# Editing a minibinder against a bacterial SAM-dependent methyltransferase

The binder covers a surface of helices and loops on a bacterial SAM-dependent methyltransferase, where nonpolar side chains lie among charged ones. All structures and binding effects described here come from computation, not experiment.

Target sequence: MTHSDRGTDAPAPAYTEAPAARINPHIPHPARIYDYLLGGKDNFAADRKAADALVEVSPGTREGVRAHRAFLGRAVRHLAAEAGITQFLDIGTGIPTQDNTHTIAQEAAPEARVAYVDNDPIVLVHGRALLTGDPAGVTDMIEADLRQPEQILSDPTIRRVIDFTRPVAVILAGILHFITDQENPHELVAQVKAAVPSGSYLLVSHITLDFADQVSREDFTKPYDNSSAPMVPRTYDETLRFFDGWHLVDPGLVEVVSWRPDPAEYQEQIPGGHAWAYGGLAIKP

Starting binder, the initial baseline: MTNKEKVDELYEEYIIQIAFYYLLGELSKDKIEEYKKEIKKLYELKNEDKYEEIYEMLKKFKEENE

Computed backbone of the complex, before any changes:
């Protein structure tokens, strides 16, 4: 991603900096912090320190992250098995897990096509090695940033995997809260929404403090202050705007734990009762 | 240092080196496929908490690349 110098007093670090500047194990990264919170082992000491600081401020964080992961699984399963979606564009993929988008989608539809996008070189090392899918389908990954959506949408690998003339599920899970208001996240998402045809879906999850009675915004976001991206919680109304012009699938935008829970599955208790994330799925008319 | 702590250091070094080579575009197809196989094996061993095997494997990789 390239940063525009317009509108800032000092240059922020740009993704076009020398390669060595982009690979710093002492700078926490949101995807590696998330991996650690899930119990993964593809993270560094700096990521673990930031994650531990987050858990100290919000003790239910690990349980919330697992609930968020479970939400993603339910939503992707619905898209593949019930909505008939066979193409998935997963932006902000993060470190591979046991329940990756392509694994879930190709279980229901072996020919499903899944394109992954992430801006972290470390994530890409793991993704290129571990995100291999069913031989009947297609799975591939690129390095790109949602802050420059045209680079994603025009990328030759993305265009080979995704046929933008047919319905696509665009997955923006756990990424938008790392795009500041000054970076115009609703406009960035609108560009992606415009690129897909009618019958496509948008899946969004977003951190919120709407349920936080005892934790200030500053305290909650502070563990990310020295990471590669600041964290920006958003309200219900701010999150709802990402779906403008599309039709929300029942039950609409709700806490991730409440989005079509499977009554046959055990639901882990979350200290404080909330996962602190909204999740929603919408179809393009 | 415990084997887990030694693994932590070697693993960080190994992954960073690969990321750096990917960004520079200095890897042949054969070397890329070699790294993918190594990373898949490390992933399996980490999921099984086999830190002694991981340590020996990472030590071997480091020696082979010197």
């Amino acid at each position: 991603m390239t940063h525009s110098d317009r509108g800032t007093d000092a240059p922020a670090p740009a993704y076009t900096e020398a390669p060595a500047a982009r690979i710093n194990p002492h700078i926490p990264h949101p995807a590696r912090i998330y991996d650690y919170l899930l119990g993964g082992k593809d993270n560094f000491a700096a990521d673990r320190k930031a994650a531990d600081a987050l858990v100290e401020v919000s003790p239910g964080t690990r349980e919330g992250v697992r609930a968020h992961r479970a939400f993603l699984g339910r939503a992707v399963r619905h898209l593949a098995a019930e909505a008939g979606i066979t193409q998935f564009l997963d932006i902000g993929t993060g470190i591979p897990t046991q329940d990756n988008t392509h694994t879930i989608a190709q279980e229901a539809a072996p020919e499903a096509r899944v394109a992954y996008v992430d801006n972290d070189p470390i994530v890409l090392v793991h993704g290129r090695a571990l995100l291999t899918g069913d031989p009947a389908g297609v799975t591939d990954m690129i390095e790109a940033d949602l802050r420059q959506p045209e680079q994603i949408l025009s990328d030759p690998t993305i265009r080979r995997v995704i046929d933008f003339t047919r319905p696509v599920a665009v997955i923006l899970a756990g990424i938008l809260h790392f795009i500041t208001d000054q970076e115009n996240p609703h406009e960035l998402v609108a560009q992606v929404k415009a690129a897909v045809p009618s019958g496509s879906y948008l899946l969004v999850s977003h951190i919120t403090l709407d349920f936080a009675d005892q934790v200030s915004r500053e305290d909650f976001t502070k563990p990310y202050d020295n990471s590669s991206a600041p964290m920006v919680p958003r309200t219900y109304d701010e999150t709802l705007r990402f779906f403008d012009g599309w039709h929300l699938v029942d039950p609409g935008l709700v806490e991730v734990v409440s989005w079509r829970p499977d009554p046959a599955e055990y639901q882990e208790q979350i200290p404080g009762g909330h996962a602190w994330a909204y999740g929603g799925l919408a179809i393009k008319p | 240092m415990t084997n887990k702590e030694k693994v932590d250091e070697l693993y960080e070094e190994y992954i960073i080196q690969i990321a750096f080579y990917y960004l520079l575009g200095e890897l042949s197809k054969d070397k890329i496929e070699e790294y993918k196989k190594e990373i898949k094996k490390l992933y399996e061993l980490k999921n099984e908490d086999k830190y002694e095997e991981i340590y020996e494997m990472l030590k071997k990789f480091k020696e082979e690349n010197e």

The 66-residue binder lays its first helix across the target's Ile23, Pro25, Phe44 and Val125. Its second helix runs past the target's Ala129 and Leu130 toward Lys41 and Asp42.

## Round 1: glutamate 12 to leucine

Changing glutamate 12 to leucine leaves predicted binding about the same. Leucine rests against the target's Pro25 and Phe44, as glutamate does, which suggests that glutamate's carbon stem already supplies the useful contact. The baseline keeps Glu12.

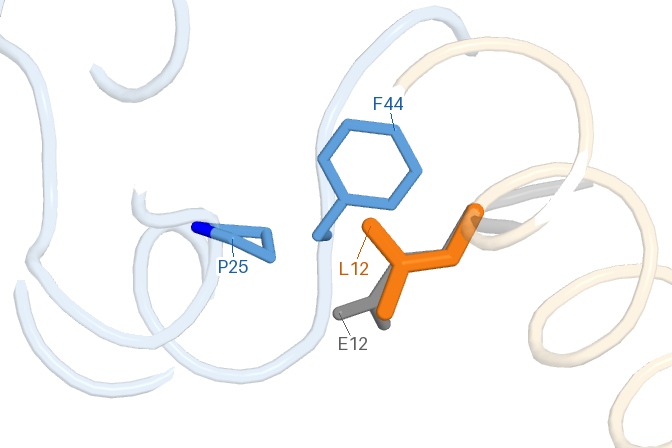
Glutamate 12 to leucine near Pro25 and Phe44, with the old side chain gray, the new one orange and target residues blue. These views use one predicted model apiece and draw its polar contacts as dashes; a bond that most other predictions lack is treated as absent in the text.

## Round 2: tyrosine 11 to phenylalanine, isoleucine 16 to valine, tyrosine 43 to arginine, lysine 46 to glutamate

This combination greatly underperforms in silico and is dropped. Phe11 lacks the hydroxyl that bonds to the target's Asp42, and the shorter Val16 no longer reaches Phe44. Arg43 gives up the target's Leu130 for a salt bridge with Asp42, while Glu46 loses lysine's bridge to Asp42 and only grazes Lys41. The binder shifts, and the individual effects cannot be separated here.

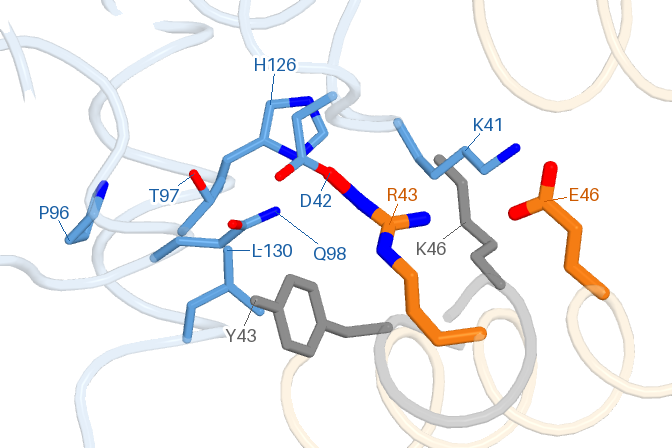
Tyrosine 43 to arginine and lysine 46 to glutamate, with target Lys41, Asp42, His126 and Leu130.

## Round 3: alanine 19 to tyrosine

Tyrosine at position 19 is predicted to weaken binding sharply. The small alanine sits against the target's Ile23 and Pro121. Tyrosine keeps those contacts and adds hydrogen bonds to the target's Arg22 and Glu143, but binder Ile15 loses Val125 and binder Tyr22 loses Arg128. The ring probably crowds the interface, and Ala19 stays.

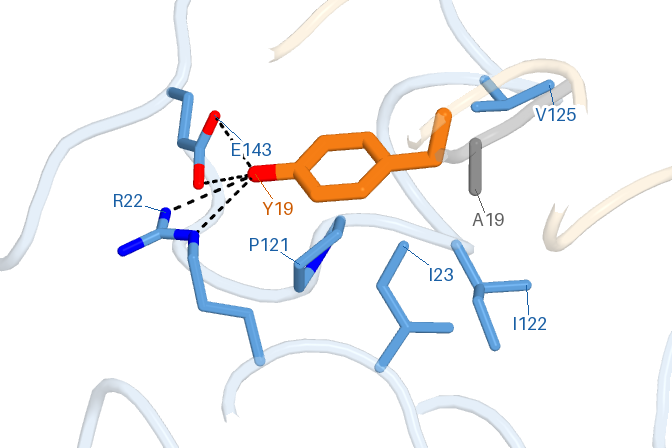
Alanine 19 to tyrosine among target Arg22, Ile23, Pro121 and Glu143.

## Round 4: tyrosine 11 to tryptophan

With tryptophan at position 11, the design is predicted to bind much more weakly. Tyrosine bonds to the target's Asp42 and leans on His126, whereas tryptophan hardly meets either. The binder moves, and its Asp8 loses a salt bridge with the target's Arg48. The larger ring seems a poor fit, so Tyr11 remains.

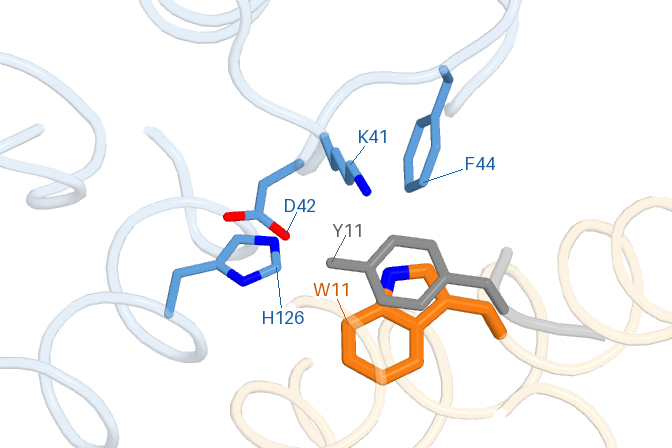
Tyrosine 11 to tryptophan near target Asp42, Phe44 and His126.

## Round 5: alanine 19 to arginine

Arginine at position 19 is computed to be highly unfavorable and is discarded. No reliable bound arrangement emerges, so its contacts are unknown. As with tyrosine, the likely difficulty is bulk where alanine fits closely against the target's Ile23 and Pro121.

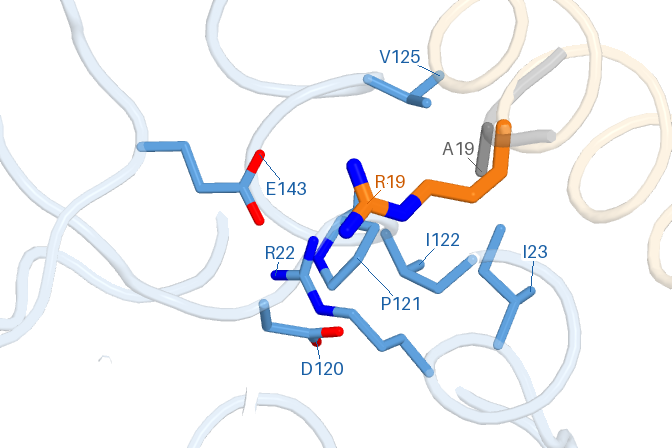
Alanine 19 to arginine, laid onto the earlier design's pose, near target Arg22, Ile23 and Pro121.

## Round 6: isoleucine 16 to glutamate, tyrosine 22 to lysine, lysine 36 to glutamate, tyrosine 51 to arginine

These edits are expected to reduce affinity greatly, and the binder cannot be placed with confidence. In the unchanged baseline, Ile16 covers the target's Ile23, Pro25 and Phe44, Tyr22 and Lys36 flank Arg128, and Tyr51 brushes Lys41. Putting charge on the nonpolar patch under Ile16 is one plausible cost, though it is not tested alone.

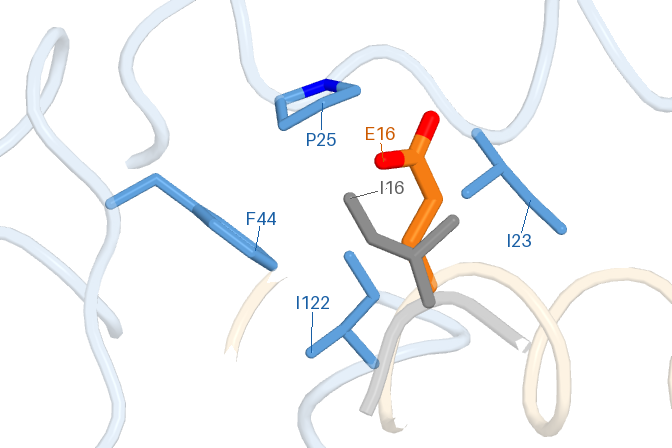
Isoleucine 16 to glutamate beside target Ile23, Pro25 and Phe44.

## Round 7: lysine 46 to glutamate

On its own, glutamate at position 46 underperforms by a wide margin in silico. Lysine hydrogen-bonds with the target's Lys41 and pairs with Asp42. Glutamate forms a salt bridge with Lys41 instead, but the binder shifts and loses contacts with the target's Arg48, Pro121 and Val125. The new charge pair apparently cannot offset that disturbance, and Lys46 is retained.

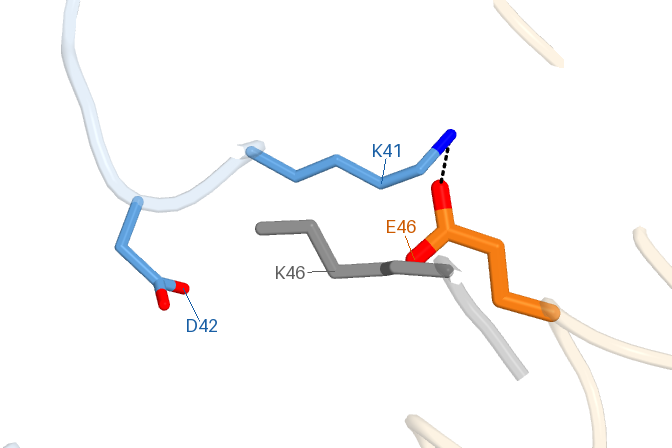
Lysine 46 to glutamate beside target Lys41 and Asp42.

## Round 8: alanine 19 to glycine, leucine 24 to valine, lysine 40 to glutamine, lysine 46 to glutamine

Together these edits are predicted to weaken binding severely, with no dependable pose, and none is kept. Glycine removes the methyl group facing the target's Ile23 and Pro121 and may loosen the helix. The glutamines replace lysines that contact the target's Leu130 and Asp42, while the original Leu24 only skims Pro19. Several causes are possible.

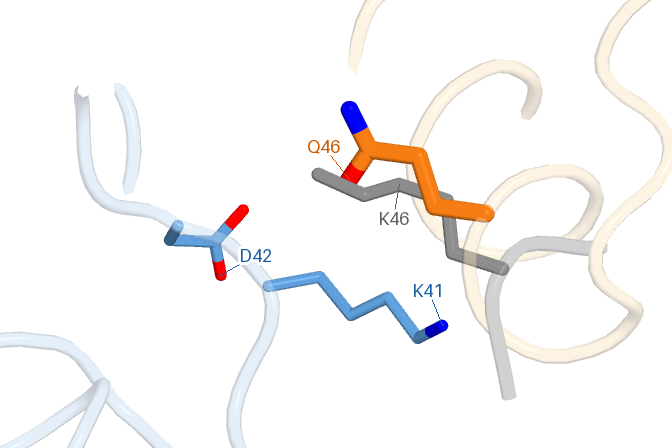
Lysine 46 to glutamine near target Lys41 and Asp42.

## Round 9: aspartate 8 to serine, tyrosine 11 to asparagine, tyrosine 43 to tryptophan, aspartate 49 to serine

This variant is predicted to bind far more weakly, and its placement is uncertain. The serines remove the charges that pair with the target's Arg48 and Lys41. Asn11 lacks the ring that meets His126, and Trp43 adds bulk where tyrosine touches Leu130. Any of these could contribute, and the baseline stands.

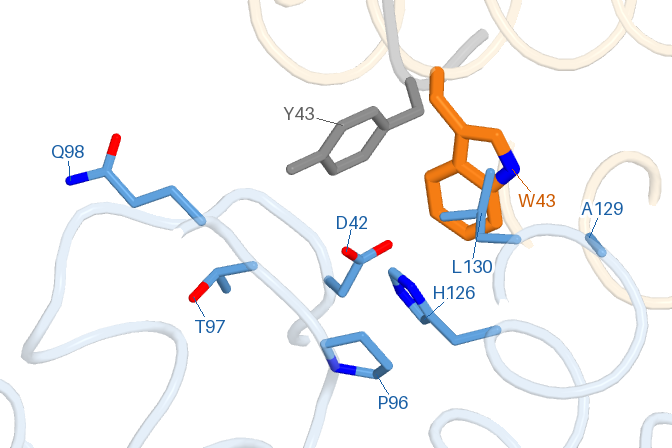
Tyrosine 43 to tryptophan near target Asp42, His126 and Leu130.

## Round 10: tyrosine 51 to phenylalanine

Phenylalanine at position 51 is computed to be roughly neutral. Tyrosine, on the third helix, only grazes the target's Lys41, and phenylalanine makes no lasting contact. The hydroxyl seems to matter little, and the edit is not adopted.

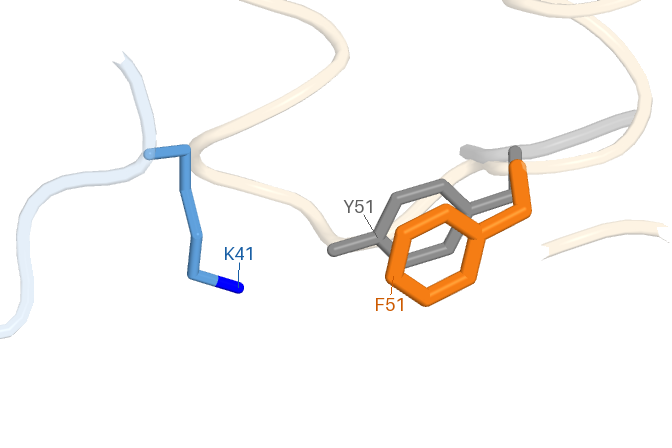
Tyrosine 51 to phenylalanine near target Lys41.

## Round 11: lysine 40 to arginine

Predicted affinity scarcely moves with arginine at position 40. Lysine lies against the target's Ala129 and Leu130, whereas arginine gives up Leu130 and hydrogen-bonds to the Ala129 backbone. The exchange looks even, so Lys40 stays.

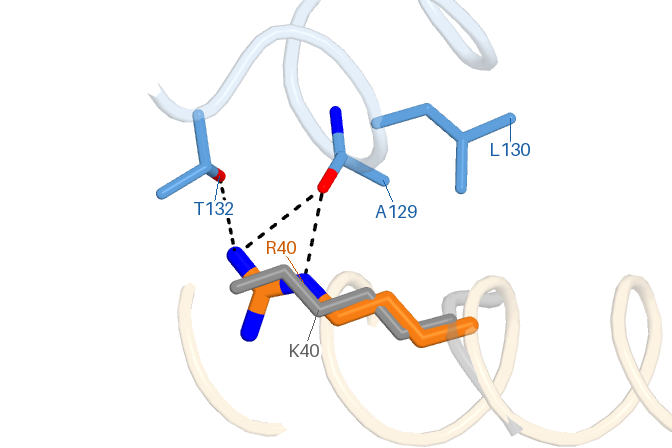
Lysine 40 to arginine beside target Ala129 and Leu130.

## Round 12: phenylalanine 20 to tyrosine

Tyrosine at position 20 performs about as well as the baseline in silico. The ring trades the target's Ala20 and Ile23 for Pro19, and its hydroxyl gains no hydrogen bond to the target. Either aromatic appears acceptable, and Phe20 is kept.

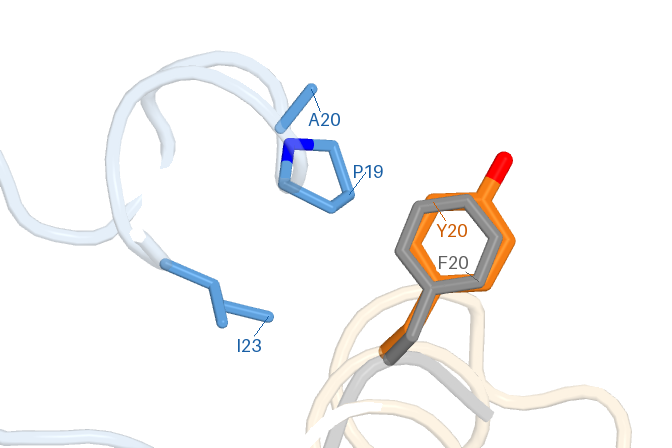
Phenylalanine 20 to tyrosine near target Pro19, Ala20 and Ile23.

## Round 13: tyrosine 11 to alanine

Alanine at position 11 is expected to reduce affinity substantially and is rejected. It reaches neither Asp42 nor His126 on the target, and the binder also loses contacts with Arg48, Pro25 and Leu130. Taken with the tryptophan result, this suggests that the site needs tyrosine's particular size and shape.

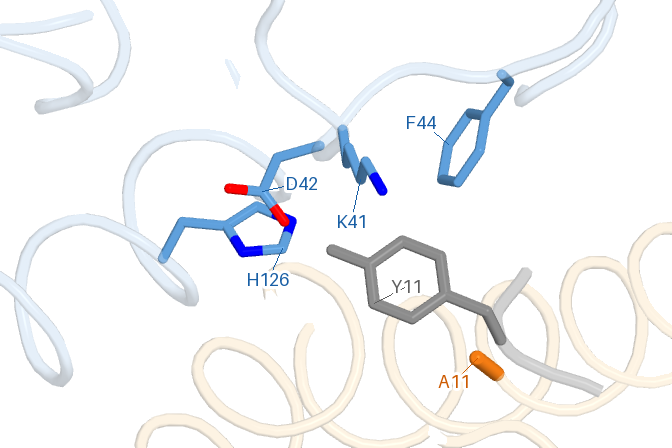
Tyrosine 11 to alanine near target Asp42, Phe44 and His126.

## Round 14: isoleucine 18 to glycine, phenylalanine 20 to tyrosine, lysine 40 to leucine, tyrosine 51 to methionine

This set is computed to be strongly unfavorable, yields no trustworthy pose and is set aside. Tyr20 is neutral alone, so suspicion falls on the other edits. Gly18 removes a side chain that meets the target's Val125 and may destabilize the helix, but Leu40 and Met51 cannot be excluded.

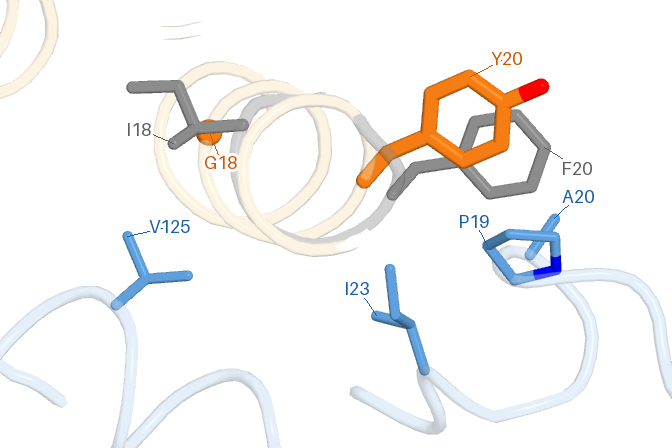
Phenylalanine 20 to tyrosine and isoleucine 18 to glycine, with target Pro19, Ala20, Ile23 and Val125.

## Round 15: leucine 23 to glutamate

Glutamate at position 23 is predicted to strengthen binding. Leucine, near the end of the first helix, touches the target's Pro19, Arg22, Ile23 and Pro121. Glutamate preserves the nonpolar contacts and forms a salt bridge with Arg22, which probably outweighs repulsion from the target's nearby Glu143. This design becomes the baseline.

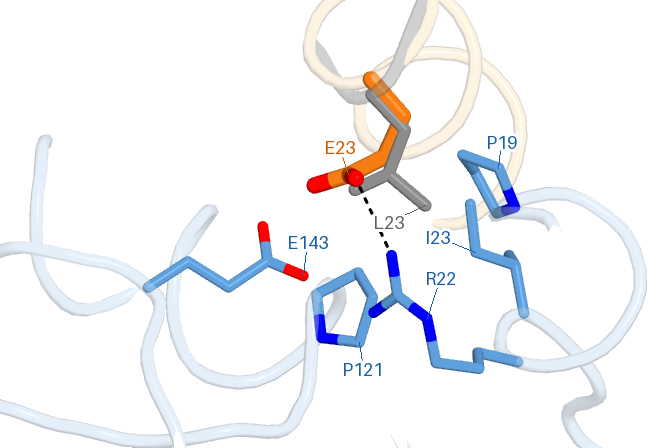
Leucine 23 to glutamate among target Pro19, Arg22, Pro121 and Glu143.

## Round 16: asparagine 3 to isoleucine, isoleucine 39 to valine, tyrosine 43 to histidine, phenylalanine 61 to tyrosine

The combination outperforms the Glu23 baseline in silico. Val39 keeps isoleucine's contact with the target's Ala129 and adds Val125. His43 still touches Leu130 and now hydrogen-bonds to Asp42, a partner that binder Tyr11 gives up. Positions 3 and 61 make no persistent target contact before or after. The second helix may sit better, but no edit can be credited individually. All are carried into the new baseline.

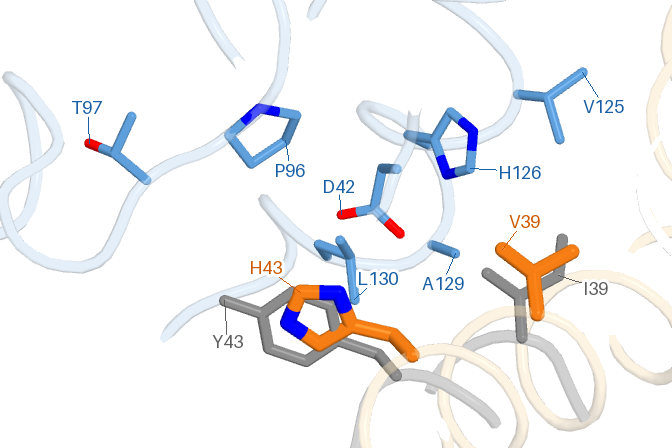
Isoleucine 39 to valine and tyrosine 43 to histidine, with target Asp42, Val125, Ala129 and Leu130.

## Round 17: tyrosine 11 to histidine, isoleucine 15 to valine, isoleucine 16 to asparagine, glutamate 23 to tyrosine

These edits are predicted to weaken binding markedly and are dropped. His11 loses the hydrogen bond that tyrosine now makes to the target's His126. Val15 trades Phe44 and Val125 for Ile122 and His126, Asn16 loses Pro25 and Phe44, and Tyr23 forfeits the salt bridge with Arg22. The binder shifts, and the cost may be shared among the edits.

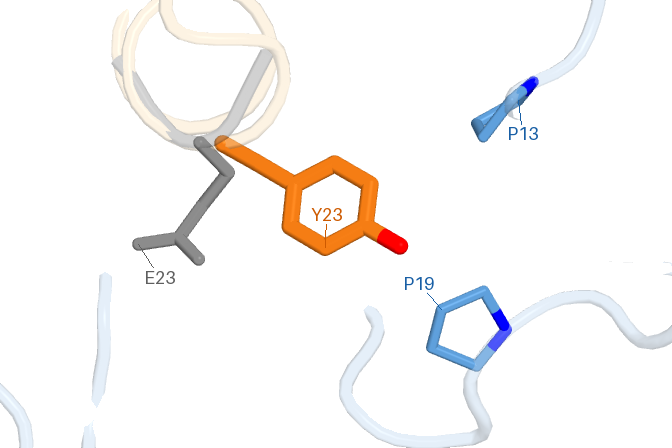
Glutamate 23 to tyrosine near target Pro13 and Pro19, with the old binder laid onto the new pose.

## The final design

The best design is the round 16 baseline, which carries Ile3, Glu23, Val39, His43 and Tyr61. It is predicted to bind more tightly than the starting binder, with a confidently modelled interface.

Final sequence: MTIKEKVDELYEEYIIQIAFYYELGELSKDKIEEYKKEVKKLHELKNEDKYEEIYEMLKKYKEENE

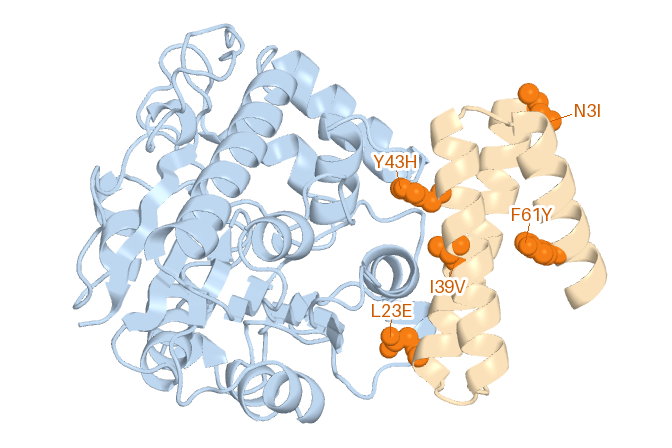
The final complex, with the target pale blue, the binder pale orange and side chains that differ from the start as orange spheres.

## What this target wants

The predictions favor a nonpolar center, with binder Ile15, Ile16 and Ile18 covering the target's Ile23, Pro25, Phe44 and Val125, although these positions are edited only in combinations. Single edits give firmer support for a small alanine at 19, tyrosine at 11, lysine over glutamate at 46, and glutamate at 23 opposite the target's Arg22.

Around that center, binder Asp8 and Asp49 pair with the target's Arg48 and Lys41, and Val39 and His43 are favored as part of a group. Positions 12, 20, 40 and 51 tolerate the replacements tested singly, without predicted gain.

The predictions argue against bulk at 19, a much larger or smaller side chain at 11, and charge reversal at 46. More tentatively, they discourage glycine in the first helix and polar residues at 16. A new hydrogen bond or salt bridge appears to help only when the surrounding fit is largely preserved.